The site on this DUF4303 domain-containing protein from Acinetobacter poses a mixed chemical problem: its helices present aliphatic and aromatic side chains to be covered, a strand offers backbone groups for hydrogen bonding, and charged residues lie nearby. The starting binder is a 74-residue miniprotein. All structures, and all judgments of whether an edit strengthens, weakens or preserves binding, are computed rather than measured.

Target sequence: MLDYLEHLQQTLVEEFYRLYDHYQDDQIYACSLVFDEFLLLDDLAISTERSIFKDPEDPQQYLAEQDRWNVQKWRYRAHTSPDSGLTPFKTLLADYFKT

Starting binder: GLRVRIRPLAGRRLRIDWRFNPDGDPDDPDNVVEVEPILDPNRPIENLIFPLPPDRPLPESLIPPGVRVRYRPR

The predicted pose of the binder on its target:
């Protein structure tokens, strides 16, 4: 019954650290799970303080301060790669929520 | 470290226990941010946000709307 949830727990940790290791020097301030309207898990995303516009000379700035919590504009994602560990769980969570 | 636990609840809901400690064990009570949002198919959300601690207490501006956070500093 819960084997997939336990495996998803570990997968979330692994996907988080893939992003964390790349961006840890940029002051990661949040992580988000991203779902569609049917609670299908689409993505895991992070955002960093370096992404928020504060220094016009830094090309990694792309996010306005008022968009700090607008996850749709966050750039750093574990999404959509065929190698993403999240892809197999998308339909499994949907099946859980239907039962 | 990061600890994630997904717990089924009544009514086809899930609770996600997210506990992050940047400098140590997420089971250590020091410097841990805990977030326990609930996924409810009758109240779907597009984003489930887990704020991560900086090296300081989380100021109110770093708490996403609608998220309850428990921060336990050293």
């Amino acid at each position: 019954m819960l084997d997939y949830l336990e495996h998803l727990q570990q997968t979330l940790v692994e996907e988080f650290y893939r992003l964390y290791d790349h961006y840890q020097d940029d002051q990661i301030y949040a992580c988000s799970l991203v779902f569609d309207e049917f609670l299908l898990l689409d993505d895991l995303a992070i955002s960093t303080e370096r992404s928020i516009f504060k220094d016009p000379e830094d090309p990694q700035q792309y996010l306005a301060e008022q968009d700090r919590w607008n996850v749709q504009k966050w750039r750093y994602r574990a999404h959509t790669s065929p190698d993403s560990g999240l892809t197999p769980f998308k339909t499994l969570l949907a099946d859980y929520f239907k039962t | 470290g990061l600890r994630v636990r997904i717990r089924p609840l009544a009514g086809r809901r899930l609770r996600i226990d997210w506990r992050f400690n940047p400098d140590g064990d997420p089971d250590d009570p020091d410097n841990v941010v805990e977030v326990e949002p609930i996924l409810d198919p009758n109240r779907p959300i597009e984003n489930l946000i887990f704020p991560l601690p900086p090296d300081r207490p989380l100021p109110e501006s770093l708490i996403p709307p609608g998220v309850r956070v428990r921060y336990r500093p050293r």

The binder's first two strands meet the target's helices, while its fourth pairs with the target strand around Cys31 and Leu33. Each round edits the best design so far, called the reference, and is compared with it.

In round 1, G1Y+I6R+L14M is predicted to make the binder grip the target far more loosely. No reliable pose emerges, so the new contacts are unknown. In the reference, binder Ile6 rests on target Leu5, Leu8 and Gln9, and binder Leu14 on target Tyr96 and Phe97. A charge beside two leucines is a plausible cause, although the edits are not separated.

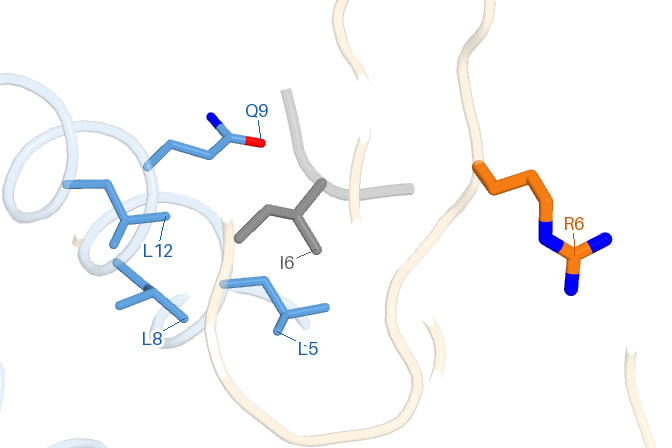
I6R, laid onto the earlier design's pose, is shown near target Leu5, Leu8, Gln9 and Leu12, with the old side chain gray, the new one orange and target residues blue. In every panel, a dashed line is a polar contact in that particular model; the text goes by what most predictions agree on, which may be fewer bonds.

In round 2, predicted binding after L2Y+L48E deteriorates sharply, again without a dependable pose. Binder Leu2 ordinarily lies against target Val13, Phe16 and Tyr17, and binder Leu48 against target Leu33. Tyrosine may crowd the first site, and glutamate may be costly to bury at the second.

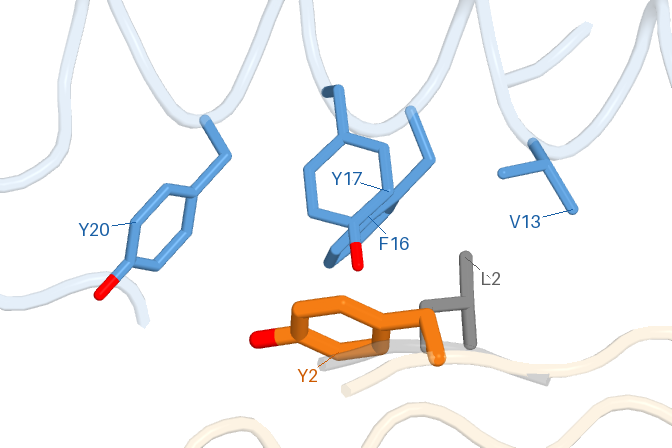
L2Y is shown with target Val13, Phe16, Tyr17 and Tyr20.

In round 3, grafting L2V+L9F+F20E onto the reference greatly loosens its modelled grip. The complex cannot be placed with confidence. Binder Leu9 only grazes target Tyr96, but binder Leu2 and Phe20 both cover target Phe16. Shortening one and charging the other probably leaves that ring poorly covered.

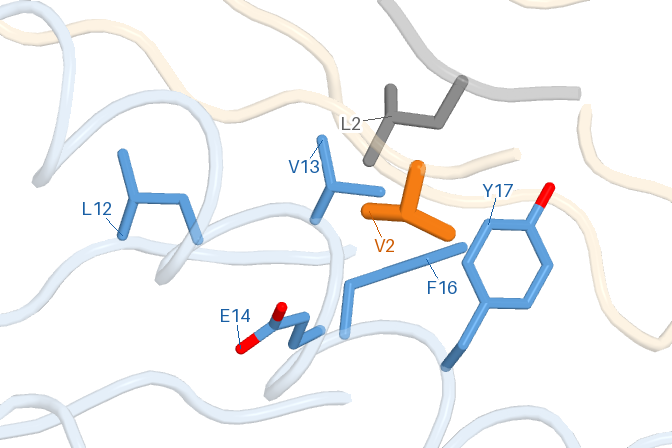
L2V, laid onto the earlier design's pose, is shown near target Val13, Phe16 and Tyr17.

In round 4, the I6L+E46R variant's predicted hold is firmer than the reference's. Binder Leu6 keeps the contacts of isoleucine. In the loop before the fourth strand, binder Arg46 retains the backbone hydrogen bond to target Phe35, adds contact with target Asp36 and forms a salt bridge with target Glu37. A positive charge plausibly suits this acidic loop, though either edit could supply the gain. Both are carried forward.

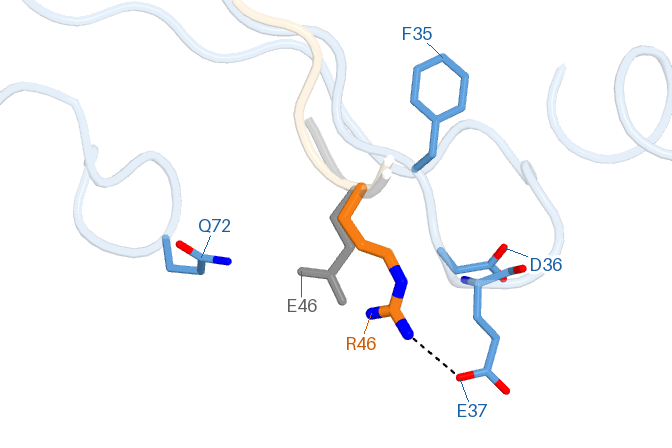
E46R is shown with target Phe35, Asp36 and Glu37.

In round 5, once A10P+E36R+P37A is made, the binder is expected to grip more tightly. None of these positions, in the first and third strands, touches the target steadily before or after. Binder Pro41 gains contact with target Leu39, while two other contacts lapse. An effect on the binder's own shape is possible, but the contacts do not explain the gain. This variant becomes the reference; its Arg46 still touches target Asp36, without a steady salt bridge to target Glu37.

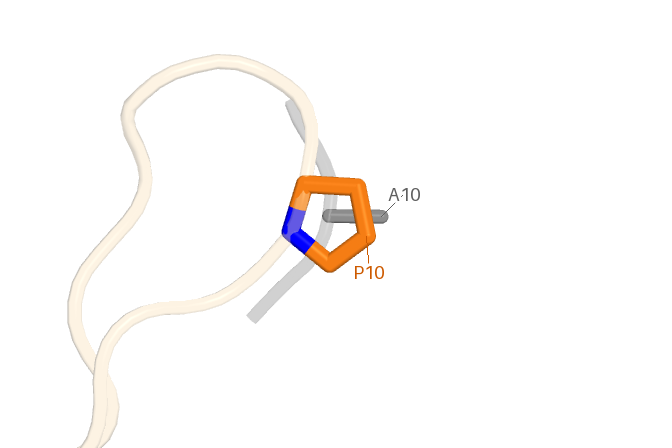
A10P is shown with no target residue close enough to be drawn.

In round 6, computed binding after L39Y+L48V+R56E deteriorates greatly. Binder Tyr39, in the third strand, still meets target Phe35 and Phe97. Binder Val48 keeps its backbone bonds but shifts its packing from target Leu33 to Phe35. Reversing the charge at binder loop position 56 trades a salt bridge with target Glu49 for one with target Arg68, and places like charges together at Glu49 instead. Any of the three could contribute.

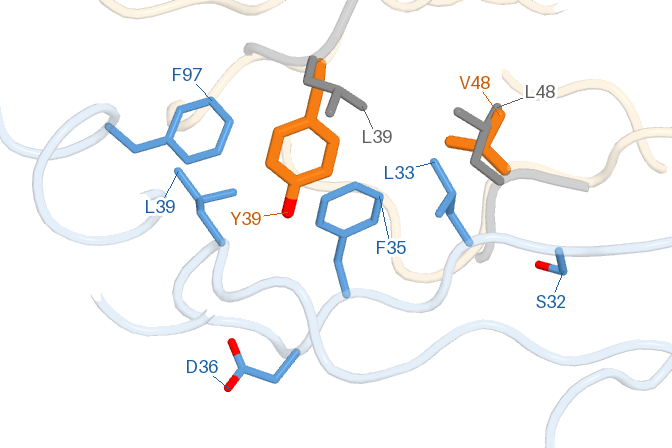
L48V and L39Y are shown with target Ser32, Leu33, Phe35 and Phe97.

In round 7, adding L6F+R46P+L48Q to the reference loosens its predicted grip. Binder Phe6 reaches further, adding target Leu5 and Leu12. However, binder Pro46 has no amide hydrogen and loses the backbone bond to target Phe35, while binder Gln48 no longer covers target Leu33. These losses may outweigh the broader contact on the helix.

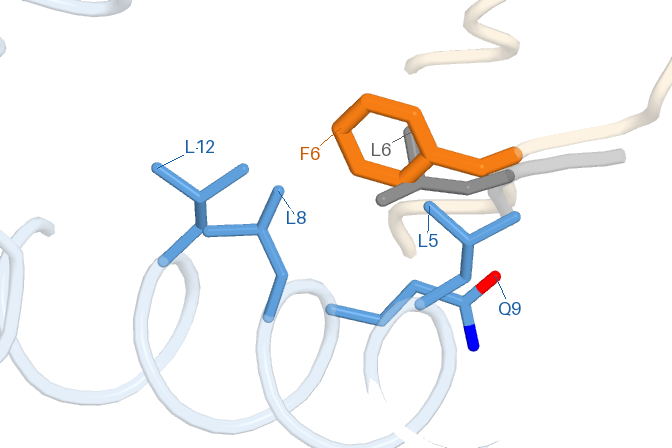
L6F is shown with target Leu5, Leu8, Gln9 and Leu12.

In round 8, the L2M+R12M variant's modelled hold is much looser. Binder Met2 has no steady contact, forfeiting leucine's packing and its backbone bond to target Tyr17. Binder Met12, in the loop after the first strand, loses arginine's hydrogen bond to the backbone of target Thr99 and merely brushes target Phe97. Both ends of the first strand thus appear less well secured.

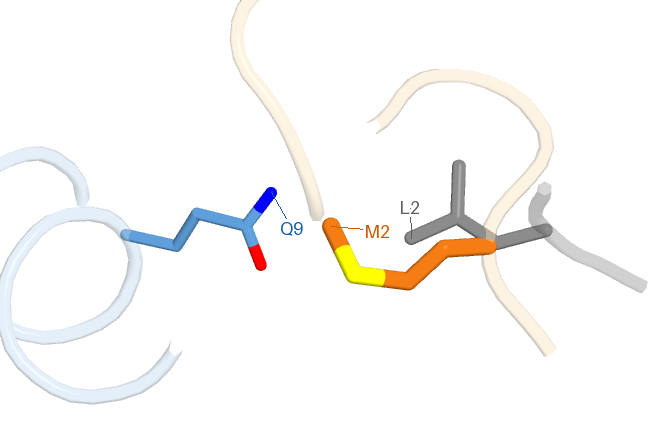
L2M is shown near target Gln9, with the old binder laid onto the new pose.

In round 9, with L2M+I49M+L52N the binder is predicted to grip more loosely. Here binder Met2 keeps all of leucine's contacts, so methionine need not detach. Binder Met49, in the fourth strand, retains target Val71 but loses Trp69. In the following loop, binder Asn52 keeps the backbone bond to target Tyr29 and adds one to target Ile28, but gives up packing on target Phe16, Tyr20, Tyr29 and Ala30. A new hydrogen bond seems poor compensation for that nonpolar coverage.

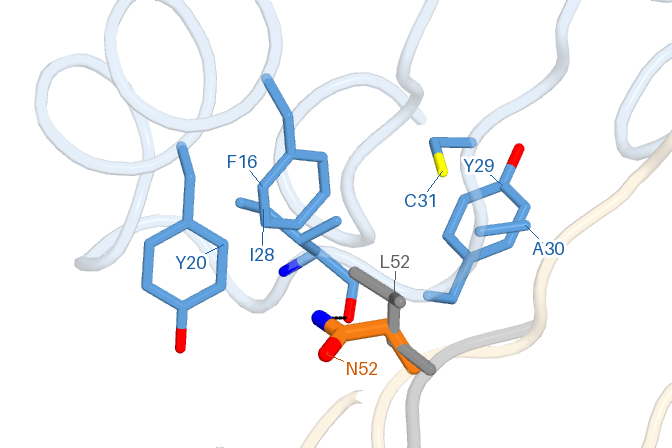
L52N is shown with target Phe16, Tyr20, Ile28, Tyr29 and Ala30.

In round 10, predicted binding after F20S+F50W deteriorates. Binder Ser20, in the second strand, no longer reaches target Phe16 or Tyr20. Binder Trp50 preserves phenylalanine's backbone bond to target Cys31 and its packing on target Cys31 and Leu33. The lost aromatic contact is the visible cost, although the larger ring at position 50 may carry its own.

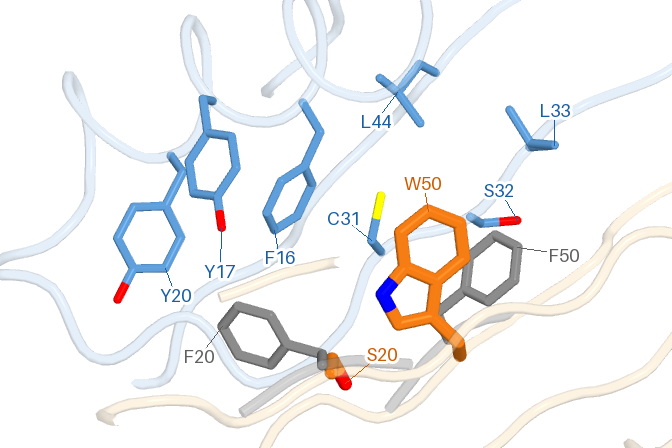
F50W and F20S are shown with target Phe16, Tyr20, Cys31 and Leu33.

In round 11, grafting L2F+L14I+R56D onto the reference markedly loosens its computed grip. Binder Phe2 keeps leucine's partners, while binder Ile14 holds target Tyr96 and Phe97 but loses Leu5. Binder Asp56 repeats the exchange seen with glutamate, pairing with target Arg68 while lying near target Glu49. Both acidic replacements accompany large losses, which suggests, without isolating the effect, that an acid fits poorly here.

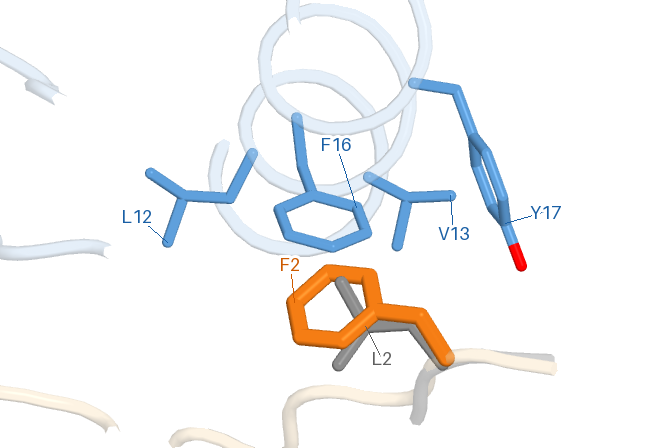
L2F is shown with target Leu12, Val13, Phe16 and Tyr17.

In round 12, the R12G+R46E+P53M variant's predicted hold is neither firmer nor looser, and the reference stays. Binder Gly12 loses target Thr99, binder Glu46 loses target Asp36 but keeps the backbone bond to target Phe35, and binder Met53 takes over proline's contact with target Tyr29. Unless the edits offset one another, neither arginine is essential, which weakens a charge-based reading of round 4.

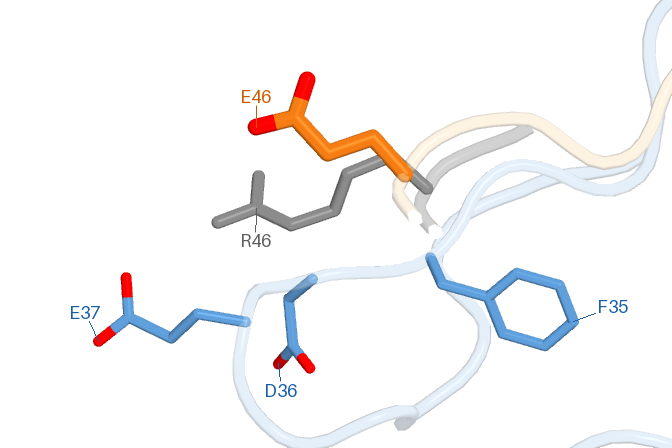
R46E is shown with target Phe35, Asp36 and Glu37.

In round 13, once L2V+L14T+L39M is made, the binder is expected to grip more loosely. Binder Val2 retains leucine's contacts, but the smaller, polar Thr14 loses all steady contact, and binder Met39 keeps target Phe35 while releasing Phe97. Binder Arg13 also loses its backbone bond to target Tyr96. The decline probably reflects withdrawal from the target's C-terminal aromatic pair.

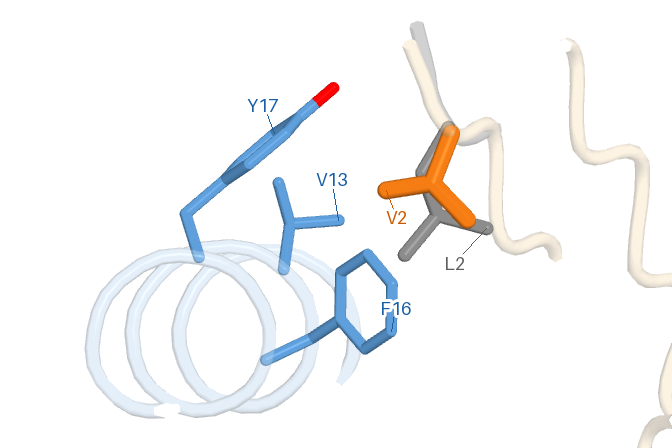
L2V is shown with target Val13, Phe16 and Tyr17.

In round 14, modelled binding after L2V+N47L+P51W deteriorates severely. Binder Val2 again keeps its partners. In the fourth strand, binder Leu47 adds target Val34 to the existing contact with Val71, and binder Trp51, like proline, only skims target Tyr29 and Ala30. The contacts do not account for this result.

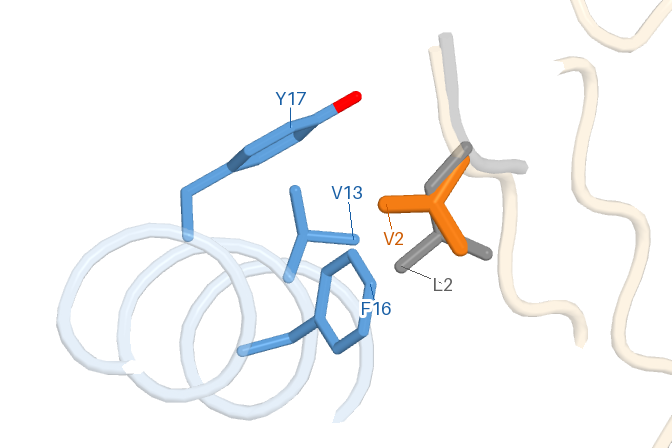
L2V is shown beside target Val13, Phe16 and Tyr17.

In round 15, introducing R46L+L48W+R56Q into the reference loosens its predicted grip. Binder Leu46 touches target Asp36 and Glu37 but loses the backbone bond to target Phe35. Binder Trp48 keeps its backbone bonds yet no longer packs on target Leu33, and neutral binder Gln56 gives up the salt bridge with target Glu49. As in round 7, the decline coincides with losing both the Phe35 bond and the Leu33 packing.

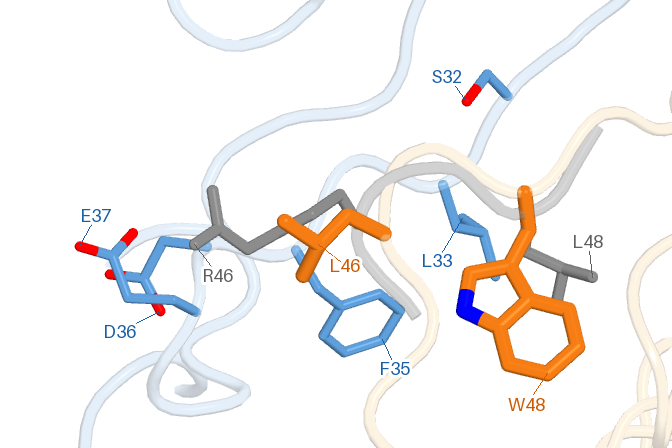
R46L and L48W are shown with target Leu33, Phe35, Asp36 and Glu37.

In round 16, the R13Y+L48E+I49A variant's computed hold is far looser. No trustworthy pose is found. Binder Arg13 bonds to target Tyr96 through its backbone, which tyrosine could in principle also do. The likelier causes are a charge beside target Leu33, as in round 2, and an alanine too short to replace binder Ile49 against target Trp69 and Val71.

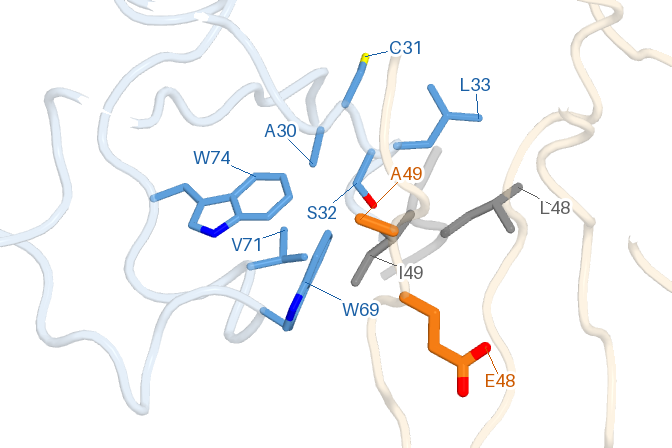
I49A and L48E are shown with target Ser32, Leu33, Trp69 and Val71.

In round 17, with F20V+F50W the binder is predicted to grip far more loosely. Binder Val20 keeps target Phe16 but loses Tyr20, while binder Trp50 adds target Ser32. Nearby, binder Trp18, Leu52 and Pro53 lose target Cys31, Ile28 and Tyr29, respectively. This variant differs from that of round 10 only at position 20, so valine fares worse than serine here despite touching more, perhaps because it disturbs neighboring packing.

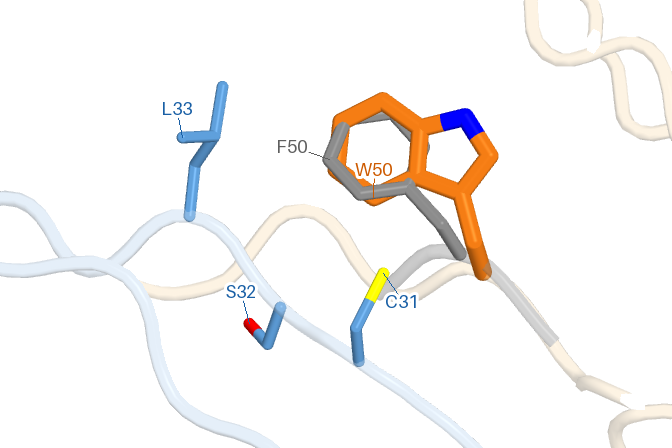
F50W is shown with target Cys31, Ser32 and Leu33.

In round 18, predicted binding after R5K+I45F+N47K remains comparable, and the reference stays. Binder Lys5, like arginine, hardly reaches target Gln9. In a loop, binder Phe45 packs against target Phe35 and Leu39, which isoleucine only grazed, and binder Lys47 adds target Gln72. These gains may be offset as binder Leu14 loses target Phe97 and binder Pro41 loses target Leu39.

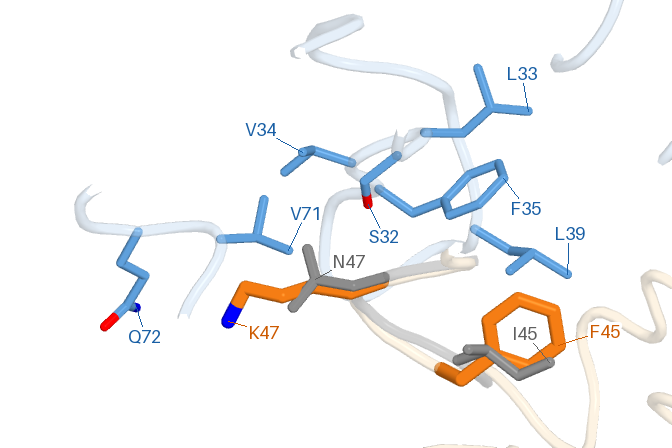
N47K and I45F are shown with target Phe35, Leu39, Val71 and Gln72.

The best design overall is the round 5 variant, carrying I6L+A10P+E36R+P37A+E46R. It has a confidently modelled interface and is predicted to bind far better than the start.

Final binder: GLRVRLRPLPGRRLRIDWRFNPDGDPDDPDNVVEVRAILDPNRPIRNLIFPLPPDRPLPESLIPPGVRVRYRPR

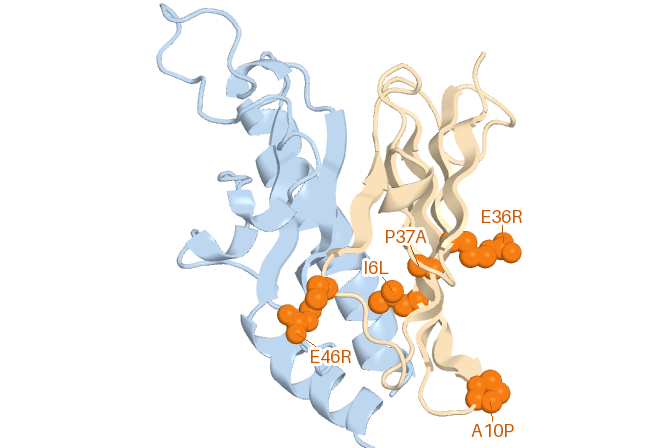
The final complex is shown with the target pale blue, the binder pale orange and the side chains that differ from the start as orange spheres.

The predictions favor a binder that combines strand pairing with closely fitted nonpolar side chains, although grouped edits leave each position's preference an inference. Binder positions 46, 48, 50 and 52 should keep their backbone bonds to target Phe35, Leu33, Cys31 and Tyr29. Along this stretch, the models favor binder Leu48 and Phe50 over target Leu33, Ile49 against target Trp69 and Val71, and Leu52 among target Phe16, Tyr20 and Ile28.

On the helices, the favored arrangement surrounds target Phe16 with binder Leu2, Trp18 and Phe20, sets binder Leu6 against target Leu8 and Gln9, and covers target Phe97 with binder Leu14 and Leu39. Every variant replacing binder Leu2, Leu14, Phe20 or Leu48 loses predicted binding, even when the substitute is nonpolar. Arginine is favored at binder position 56, beside target Glu49, whereas binder positions 5, 12, 45 and 53 appear more permissive. The predictions argue against charged or polar groups on the nonpolar patches, an acid at position 56, proline or leucine at position 46, and added bulk that comes at the expense of existing packing.